This site on the target, a toxin from Zetaproteobacteria, poses a mixed chemical problem. Much of its surface is basic, with lysines and arginines that call for acidic partners and penalize crowded positive charge. Between them lie aromatic and other nonpolar side chains that offer grip only to a surface of the right shape, and a few acidic residues that want the opposite charge. A strand and loop also expose backbone groups that can hydrogen-bond. The binder is an antibody Fv, a paired VH and VL, and it must meet all of these at once. Everything here, structures and outcomes alike, is computed from models; no binding has been measured in the laboratory.

Target sequence: MNSFKLTAEAKTSLTNIARYTEQTWGKKQRNAYLKQLDDCFHLLGKHPTQGKERPEINPSLRSFAVGKHVVFYSEKPNMVIIVNILHQRMDFETKLSIIK

Starting binder, VH then VL: VH: QVQLQQSGPGLVKPSQTLSLTCGISGDSVGSSFAQWNWLRQSPSRGLEWLGRTMKGPGPWNDYAVSMKSRITINPDTSRNQFSLQLNSVTPEDTAVYYCARDDDRSEGEALFDMNVWGRGTLVTVSS VL: QSVLTQPPSASGTPGQRVTISCSGSSSKRGGSYMNWYQQVPGKPPKLLIYYNNRRPSGVSDRFSGSKSGTSASLAISGLQSEDEADYYCEAPIGGVMELVFGGGTKLTVL

Modelled complex:
Amino acid sequence: MNSFKLTAEAKTSLTNIARYTEQTWGKKQRNAYLKQLDDCFHLLGKHPTQGKERPEINPSLRSFAVGKHVVFYSEKPNMVIIVNILHQRMDFETKLSIIK
Amino acid sequence: QVQLQQSGPGLVKPSQTLSLTCGISGDSVGSSFAQWNWLRQSPSRGLEWLGRTMKGPGPWNDYAVSMKSRITINPDTSRNQFSLQLNSVTPEDTAVYYCARDDDRSEGEALFDMNVWGRGTLVTVSS
Amino acid sequence: QSVLTQPPSASGTPGQRVTISCSGSSSKRGGSYMNWYQQVPGKPPKLLIYYNNRRPSGVSDRFSGSKSGTSASLAISGLQSEDEADYYCEAPIGGVMELVFGGGTKLTVL
């Protein structure tokens, strides 16, 4: 059974996305967008090769777009690590260059 | 292939509302991954991004801070278009107005950059 | 707010390499990527470079981009008369919600 875990950075990003989307759409639509993100995490846990490889950032890193955001993750045995969730206009290489 | 067709009046009186429409062919305004932008260009102010709309659980709109109090962008799925409404115009709003689409589908890179533009509509604000 | 600054003009002769700078802070730490647009007179802007240094399909490899911190550069090698146009850099401000363009650089091919 594949699963996923969020890093501390990803949890912070998700919290900021939740606050931002509530301000934009209200609570009901925020919950819908958070579910869209959660569904994406489960999809990636089940199908870890679904996302685009990002060797220019890190050989083990992949990305998958959802709404205005990009989910960055890496595959581990029997799970994926959601490394971060970044807005589409962020400089991903700069934001993610500290990944080991 | 996606194309954008702009329409709307070229002359608007001061204090009135500027209204423009951008029709879409080859894609849907309700596309989950496309973003629909309005911009303008004038000799004095250069090229300015005004705002955008995209599909979320409801419409997800972002507006330039300077325009936020006067601007509305609406998608229209039945006509497959999106509109710009700019209230209380002055001669400083005279510009060529553009609509533009962010598109990432062909490259799969999850990067959303304005790669399709309308031809532009000159709008003059004058009595 | 951050402003993107470009030289108002640049020039070169056919075959030369020309660079156009864009400086300023769309993010104080360089956390957003830079795009470049070409605008031929009478036409809408056209995406030329995205994500600092990438070319869309159909853009000549004579165009290249780079970014370091809050500074970016567009380079045009093998300059040709059809390269005579206005060039704009673009990036978000305050992170991500709002886009800003540089003032533009008019490139003249002598």
């Amino acid at each position: 059974m594949n699963s996923f875990k969020l890093t501390a950075e990803a949890k912070t990003s998700l919290t900021n996305i939740a606050r931002y989307t509530e301000q934009t759409w209200g609570k009901k639509q925020r919950n819908a967008y958070l579910k869209q993100l959660d569904d994406c995490f489960h999809l990636l846990g089940k199908h870890p090769t679904q996302g685009k490889e990002r060797p220019e950032i890190n050989p083990s890193l992949r990305s998958f777009a959802v709404g205005k955001h990009v989910v960055f993750y890496s595959e581990k045995p029997n799970m994926v690590i959601i490394v971060n969730i970044l807005h589409q206009r962020m400089d991903f290489e700069t934001k993610l260059s500290i990944i080991k | 292939q996606v194309q954008l067709q702009q329409s709307g009046p070229g002359l608007v009186k001061p204090s009135q509302t500027l209204s423009l429409t951008c029709g879409i062919s080859g894609d849907s305004v309700g596309s989950s991954f496309a973003q629909w932008n309005w911009l303008r260009q004038s000799p004095s102010r250069g090229l300015e991004w005004l705002g955008r709309t995209m599909k979320g659980p409801g419409p997800w709109n972002d507006y330039a801070v300077s325009m936020k109090s006067r601007i509305t962008i609406n998608p229209d799925t039945s006509r497959n278009q999106f509109s710009l409404q700019l209230n209380s115009v002055t001669p400083e709003d005279t510009a060529v107005y553009y609509c533009a689409r962010d598109d990432d589908r062909s490259e799969g890179e999850a990067l959303f950059d304005m790669n399709v533009w309308g031809r532009g509509t000159l709008v003059t604000v004058s009595s | 707010q951050s402003v993107l600054t470009q030289p108002p003009s640049a020039s070169g002769t056919p075959g030369q390499r020309v660079t156009i700078s864009c400086s300023g802070s769309s993010s104080k730490r360089g956390g957003s990527y830079m795009n470049w647009y070409q605008q031929v007179p009478g036409k809408p802007p056209k995406l030329l470079i995205y994500y600092n240094n990438r070319r869309p399909s159909g853009v000549s490899d004579r165009f290249s981009g780079s970014k370091s911190g809050t500074s970016a550069s567009l380079a045009i090698s093998g300059l040709q008369s059809e390269d005579e146009a206005d060039y704009y850099c673009e990036a978000p401000i305050g992170g991500v919600m709002e886009l800003v363009f540089g003032g533009g650089t008019k490139l003249t091919v002598l």

Numbers run sequentially along each chain as shown, not by an antibody scheme. The prefixes H: and L: mark the binder's heavy and light chains; residues without a prefix belong to the target.

In the starting model, the heavy chain covers the helical side of the site. H:Trp60 packs against Trp25, Tyr33 and Lys68, H:Pro57 sits on Ala32 and Tyr33, and H:Asp62 forms a salt bridge with Lys68. The light chain holds the loop from Gln88 to Glu93: L:Glu90 pairs with Arg89, L:Lys67 pairs with Asp91, and L:Tyr33 and L:Tyr51 hydrogen-bond to the loop's backbone. This design is the first current lead.

Round 1 tests L:Tyr51→Arg in CDR-L2. The tyrosine side chain hydrogen-bonds to the backbone of Phe92 and Glu93 and packs against both residues. Predicted binding is essentially unchanged, and the current lead stays in place. The new arginine loses those contacts and lies near Arg54, a like charge. L:Tyr33 shifts its side-chain hydrogen bond from the backbone of Gln88 to that of Phe92, and also packs on Phe92 and Met90. These new contacts may offset what the substitution gives up.

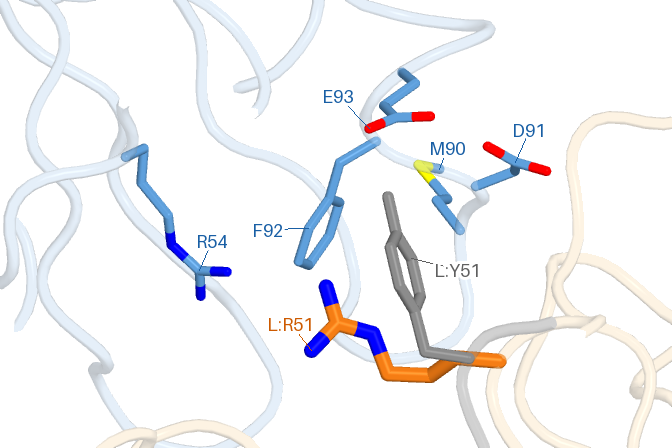
Close-up of L:Tyr51→Arg, with the old side chain in gray, the new one in orange and target residues Arg54, Met90, Asp91, Phe92 and Glu93 in blue. Only one of the repeated predictions is pictured each time, with dashes for its possible hydrogen bonds; only those that persist from model to model count as bonds in the text.

Round 2 tests L:Gly95→Pro in CDR-L3. The glycine has no steady contact with the target. Predicted binding is improved, and the proline variant becomes the current lead. L:Pro95 now packs on Tyr20, probably because it brings nonpolar surface to an aromatic ring where glycine has no side chain. The whole pose shifts too, so this contact may not account for all of the gain. H:Gln35 adds a hydrogen bond to Arg89, and H:Arg52 moves from Lys68 to lie against Arg89, while H:Met54 loses Gly67 and H:Pro57 loses Ala32.

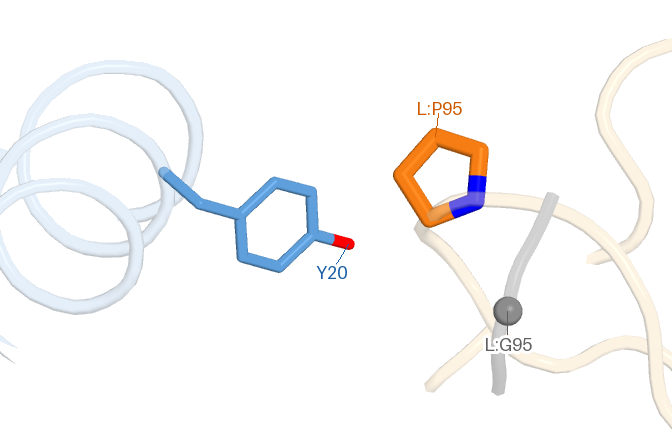
Close-up of L:Gly95→Pro, with the old binder laid onto the new pose and target residue Tyr20 drawn.

Round 3 tests H:Gln35→Leu in CDR-H1. In the current lead, the glutamine hydrogen-bonds to Gln88 and Arg89. The substitution is computed to be strongly unfavorable, and the lead is kept. The model no longer settles on a trustworthy placement of the binder, so there are no new contacts to read. Leucine is similar in size but cannot hydrogen-bond through its side chain, which plausibly leaves two polar target residues without a partner.

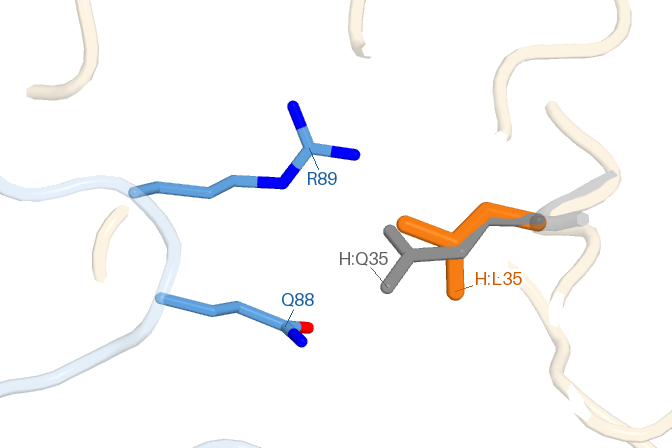
Close-up of H:Gln35→Leu, with the variant laid onto the earlier design's pose and target residues Gln88 and Arg89 drawn.

Round 4 tests H:Ala110→Ser in CDR-H3. The alanine packs on Gln88 and Phe92. The predicted effect is close to nil, and the current lead does not change. The serine makes no steady contact with the target. Since alanine offers only one methyl group, the packing lost is probably small.

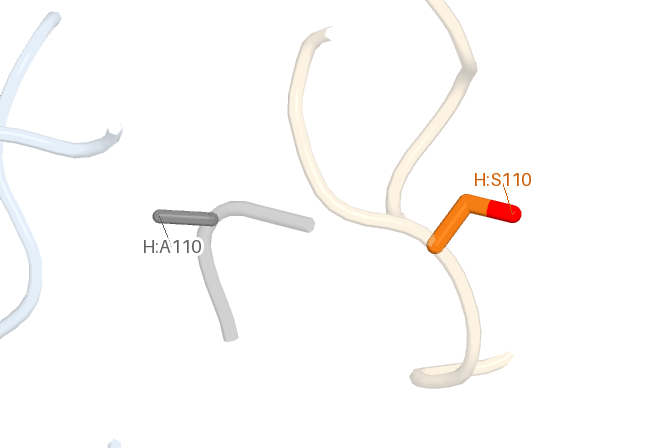
Close-up of H:Ala110→Ser, with the old binder laid onto the new pose and no target residue close enough to be drawn.

Round 5 tests L:Val96→Gly in CDR-L3, next to the proline gained in Round 2. The valine only grazes Tyr20. Predicted binding is greatly improved, and this variant becomes the current lead. The glycine also does no more than graze Tyr20, so contacts at the position itself do not explain the size of the gain. The changes lie elsewhere: H:Pro57 now packs on Gln29, Ala32 and Tyr33, while H:Gln35 loses its hydrogen bond to Arg89 and H:Arg52 moves away from that residue. Removing the valine's bulk may let the binder settle more closely on the helical side, though this is only an inference.

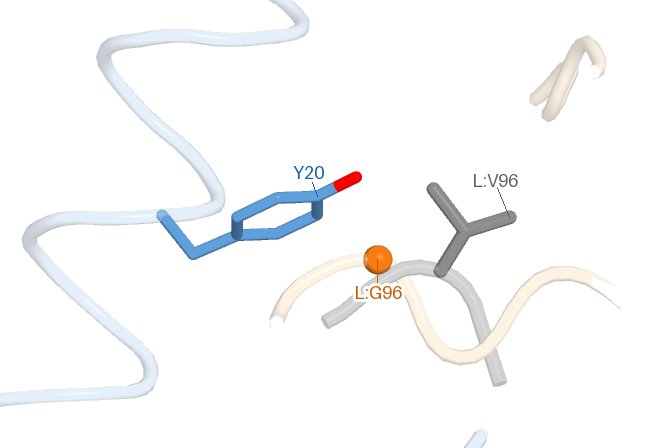
Close-up of L:Val96→Gly, with target residue Tyr20 drawn.

Round 6 tests L:Ser32→Tyr in CDR-L1. The serine sits at the edge of Arg89, Met90 and Asp91 without firm contact. The substitution is computed to be favorable, and the tyrosine is carried forward in the new current lead. L:Tyr32 packs on Met90. A large aromatic side chain likely gives this exposed nonpolar residue a cover that small, polar serine cannot.

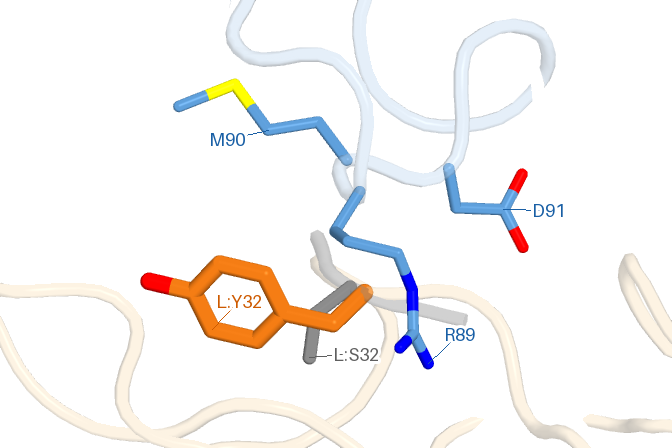
Close-up of L:Ser32→Tyr, with target residues Arg89, Met90 and Asp91 drawn.

Round 7 tests H:Gly58→Asn in CDR-H2. The glycine lies beside Gln29 with only marginal contact. Predicted binding is reduced, and the current lead remains. The asparagine does hydrogen-bond to Gln29, through both its backbone and its side chain, and H:Trp60 packs on Gln29 as well. But H:Pro57 loses its packing on Gln29 and Tyr33, and the backbone of H:Pro59 loses its hydrogen bond to Gln29. The new polar contacts apparently do not repay the disturbance to the neighboring prolines.

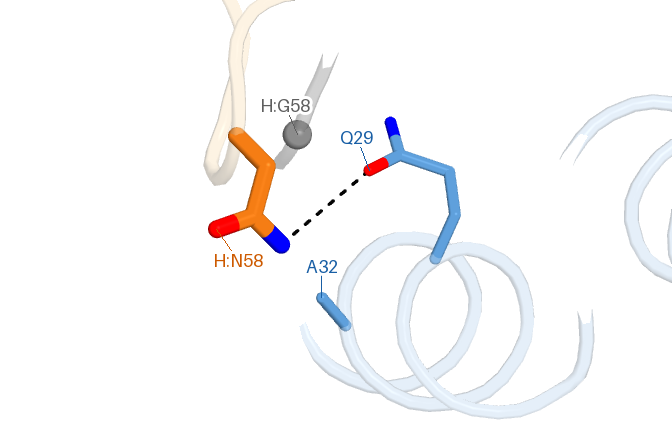
Close-up of H:Gly58→Asn, with target residues Gln29 and Ala32 drawn.

Round 8 returns to the same position with H:Gly58→Ala, again replacing a glycine that only skims Gln29. The predicted effect is negative, and the lead is retained. The alanine touches Gln29 as lightly as the glycine did. Once more H:Trp60 gains packing on Gln29, H:Pro57 loses Tyr33, and H:Pro59 loses its backbone hydrogen bond. Even a methyl group seems to be more than this turn of the loop can accept without moving its neighbors.

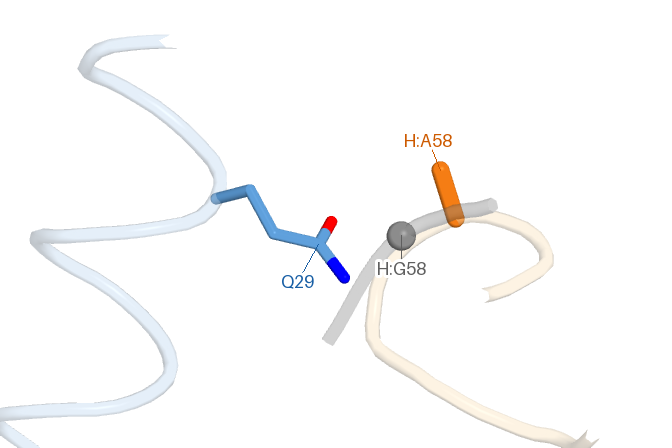
Close-up of H:Gly58→Ala, with target residue Gln29 drawn.

Round 9 tests H:Gly108→Asp in CDR-H3. The glycine comes near Lys52 and Arg54 but holds neither firmly. Predicted binding is about the same, and the current lead stands. The aspartate only skims Lys52. Its negative charge suits this basic patch in principle, but no salt bridge forms in the model, which may be why nothing is gained.

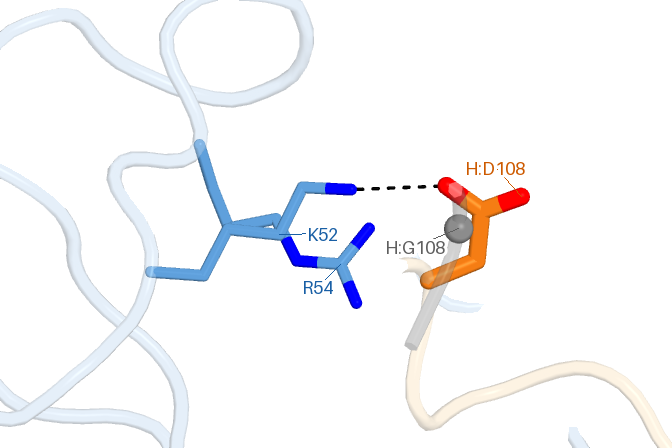
Close-up of H:Gly108→Asp, with target residues Lys52 and Arg54 drawn.

Round 10 tests H:Pro57→Leu in CDR-H2. The proline packs on Gln29, Ala32 and Tyr33. Predicted binding is severely reduced, and the proline stays in the lead. The leucine packs on Gln36 instead, and the backbone hydrogen bond from H:Pro59 to Gln29 disappears. Both side chains are nonpolar, so greasiness alone does not seem to be enough here; the compact, rigid ring of proline probably matters.

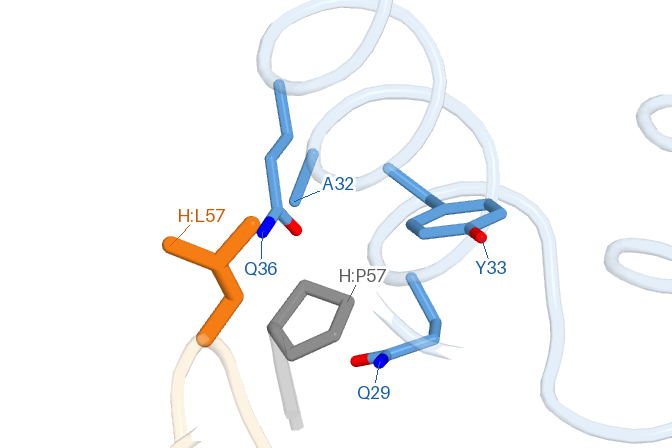
Close-up of H:Pro57→Leu, with target residues Gln29, Ala32, Tyr33 and Gln36 drawn.

Round 11 tests H:Glu107→Gln in CDR-H3. The glutamate makes only slight contact with Lys52. The substitution is computed to be unfavorable, and the lead is unchanged. The glutamine has no steady target contact. H:Arg52 lies against Arg89 again, H:Gln35 regains a hydrogen bond to it, and L:Tyr33 loses its backbone hydrogen bonds with that same residue; L:Arg54 also moves away from Arg54. Removing a negative charge near a lysine is a plausible cause, although the wider rearrangement may contribute.

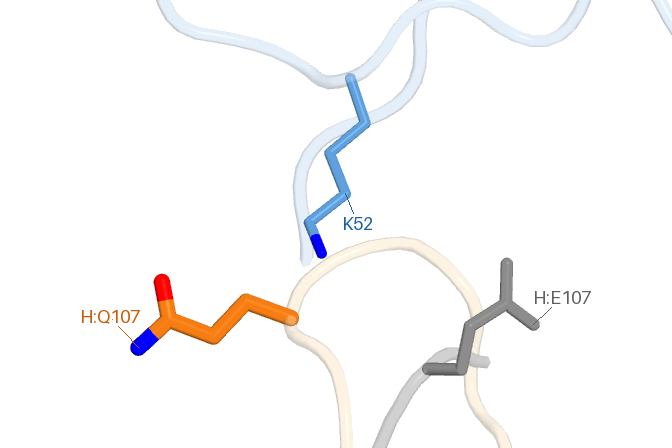
Close-up of H:Glu107→Gln, with the old binder laid onto the new pose and target residue Lys52 drawn.

Round 12 tests H:Ala110→Phe, at the position visited in Round 4. In the current lead, the alanine packs on Val70. Predicted binding shows no clear change, and the alanine is kept. The phenylalanine packs on both Ala65 and Val70, yet other contacts shift. H:Glu109 comes close to Glu56, a like charge; L:Tyr51 loses its hydrogen bond to the backbone of Phe92, and L:Met97 leaves Arg89. L:Tyr33 gains packing on Met90 and a side-chain hydrogen bond to the backbone of Gln88. The added nonpolar contact is perhaps canceled by the losses around it.

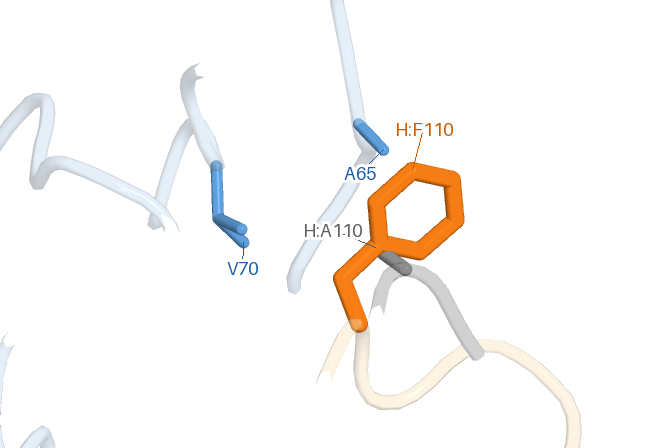
Close-up of H:Ala110→Phe, with target residues Ala65 and Val70 drawn.

Round 13 tests H:Gly108→Tyr, where aspartate was tried in Round 9. The glycine still only skirts Lys52 and Arg54. The predicted effect is again neutral, and the current lead holds. The tyrosine reaches Lys52, Arg54 and Ser63, but none of them firmly. Its size apparently finds no nonpolar surface here to cover.

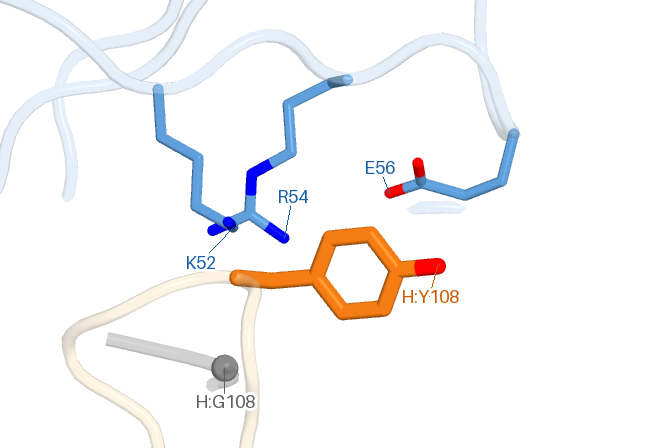
Close-up of H:Gly108→Tyr, with target residues Lys52, Arg54 and Glu56 drawn.

Round 14 tests H:Met54→Phe in CDR-H2. The methionine packs on Lys68. Predicted binding is reduced, and the methionine remains. The phenylalanine keeps the packing on Lys68, so the direct contact does not explain the result. Around it, H:Gln35 packs on Lys68 and gives up its hydrogen bond to Gln88, H:Pro57 loses Gln29, and H:Pro59 loses its backbone hydrogen bond to Gln29. H:Glu109 gains a salt bridge with Lys52. The bulkier ring may displace neighbors that matter more.

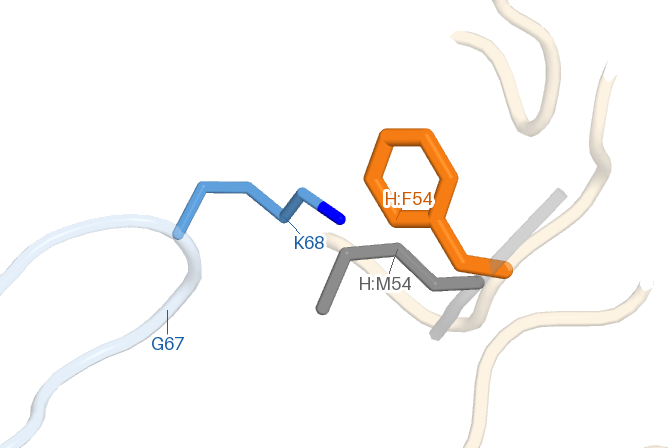
Close-up of H:Met54→Phe, with target residues Gly67 and Lys68 drawn.

Round 15 tests H:Trp60→Tyr in CDR-H2. The tryptophan packs on Trp25, Tyr33, Gly67 and Lys68. The predicted effect is negative, and the tryptophan stays. The tyrosine packs on Trp25, Gln29 and Tyr33 but no longer on Gly67 or Lys68. H:Asp62 gains a hydrogen bond to Tyr20, while H:Pro57 loses Gln29 and Tyr33 and L:Pro95 loses Tyr20. Tyrosine is aromatic too, but its smaller surface probably cannot span the same patch.

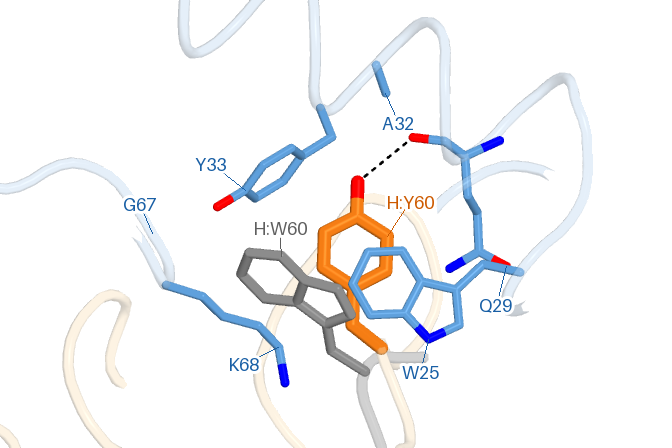
Close-up of H:Trp60→Tyr, with target residues Trp25, Gln29, Ala32, Tyr33, Gly67 and Lys68 drawn.

Round 16 tests L:Pro92→Leu in CDR-L3. The proline packs on Arg89. Predicted binding is drastically reduced, and the current lead survives. As with H:Gln35→Leu, the model cannot place the binder with confidence, so no replacement contacts can be described. Leucine is also nonpolar, which suggests that proline's rigid shape is important here.

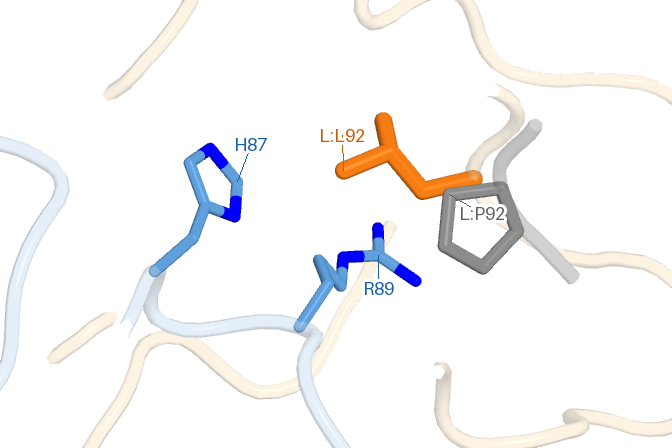
Close-up of L:Pro92→Leu, with target residues His87 and Arg89 drawn.

The overall best is therefore the lead from Round 6, which carries L:Gly95→Pro/L:Val96→Gly/L:Ser32→Tyr. Its predicted binding is far better than that of the starting design.

Best binder, VH then VL: VH: QVQLQQSGPGLVKPSQTLSLTCGISGDSVGSSFAQWNWLRQSPSRGLEWLGRTMKGPGPWNDYAVSMKSRITINPDTSRNQFSLQLNSVTPEDTAVYYCARDDDRSEGEALFDMNVWGRGTLVTVSS VL: QSVLTQPPSASGTPGQRVTISCSGSSSKRGGYYMNWYQQVPGKPPKLLIYYNNRRPSGVSDRFSGSKSGTSASLAISGLQSEDEADYYCEAPIGPGMELVFGGGTKLTVL

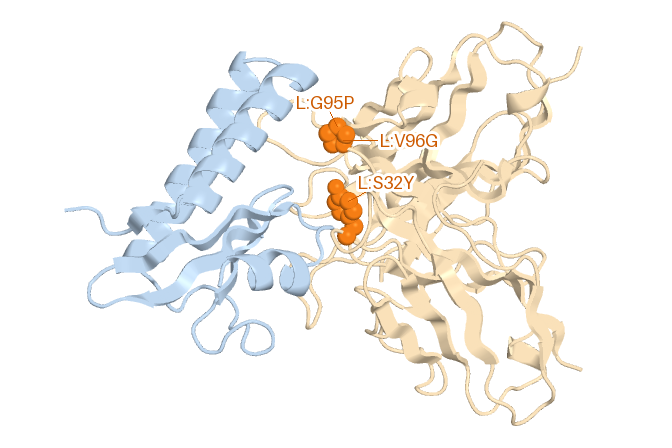
The whole final complex, with the target in pale blue, the binder in pale orange and the side chains that differ from the start as orange spheres.

Taken together, the predictions favor a binder that meets the helical side with a compact nonpolar surface. At H:60 they favor tryptophan, broad enough to cover Trp25, Tyr33, Gly67 and Lys68. At H:57 they favor proline over leucine, and at H:58 glycine, since both larger side chains tried there disturb the prolines beside it. Methionine is preferred to phenylalanine at H:54.

Around the loop from Gln88 to Glu93, the predictions favor a polar side chain at H:35 that can hydrogen-bond to Gln88, proline at L:92 against Arg89, and a large aromatic at L:32 over Met90. In CDR-L3, proline at L:95 followed by glycine at L:96 does well: the first offers packing for Tyr20, though the pose shifts with it, and the second helps for reasons its own contacts do not show.

Charge needs matching. An acidic residue at H:107, near Lys52, is preferred to its neutral counterpart. The salt bridges from H:Asp62 to Lys68, L:Glu90 to Arg89 and L:Lys67 to Asp91 suit the site's chemistry, but no round varies them, so their worth is inferred.

Other positions look tolerant. H:108 accepts aspartate or tyrosine, H:110 accepts serine or phenylalanine, and L:51 accepts arginine, all without a clear predicted gain or loss. What the predictions advise against is leucine in place of the key glutamine or prolines, added bulk at H:58, and the assumption that a new contact is a net gain when it displaces its neighbors.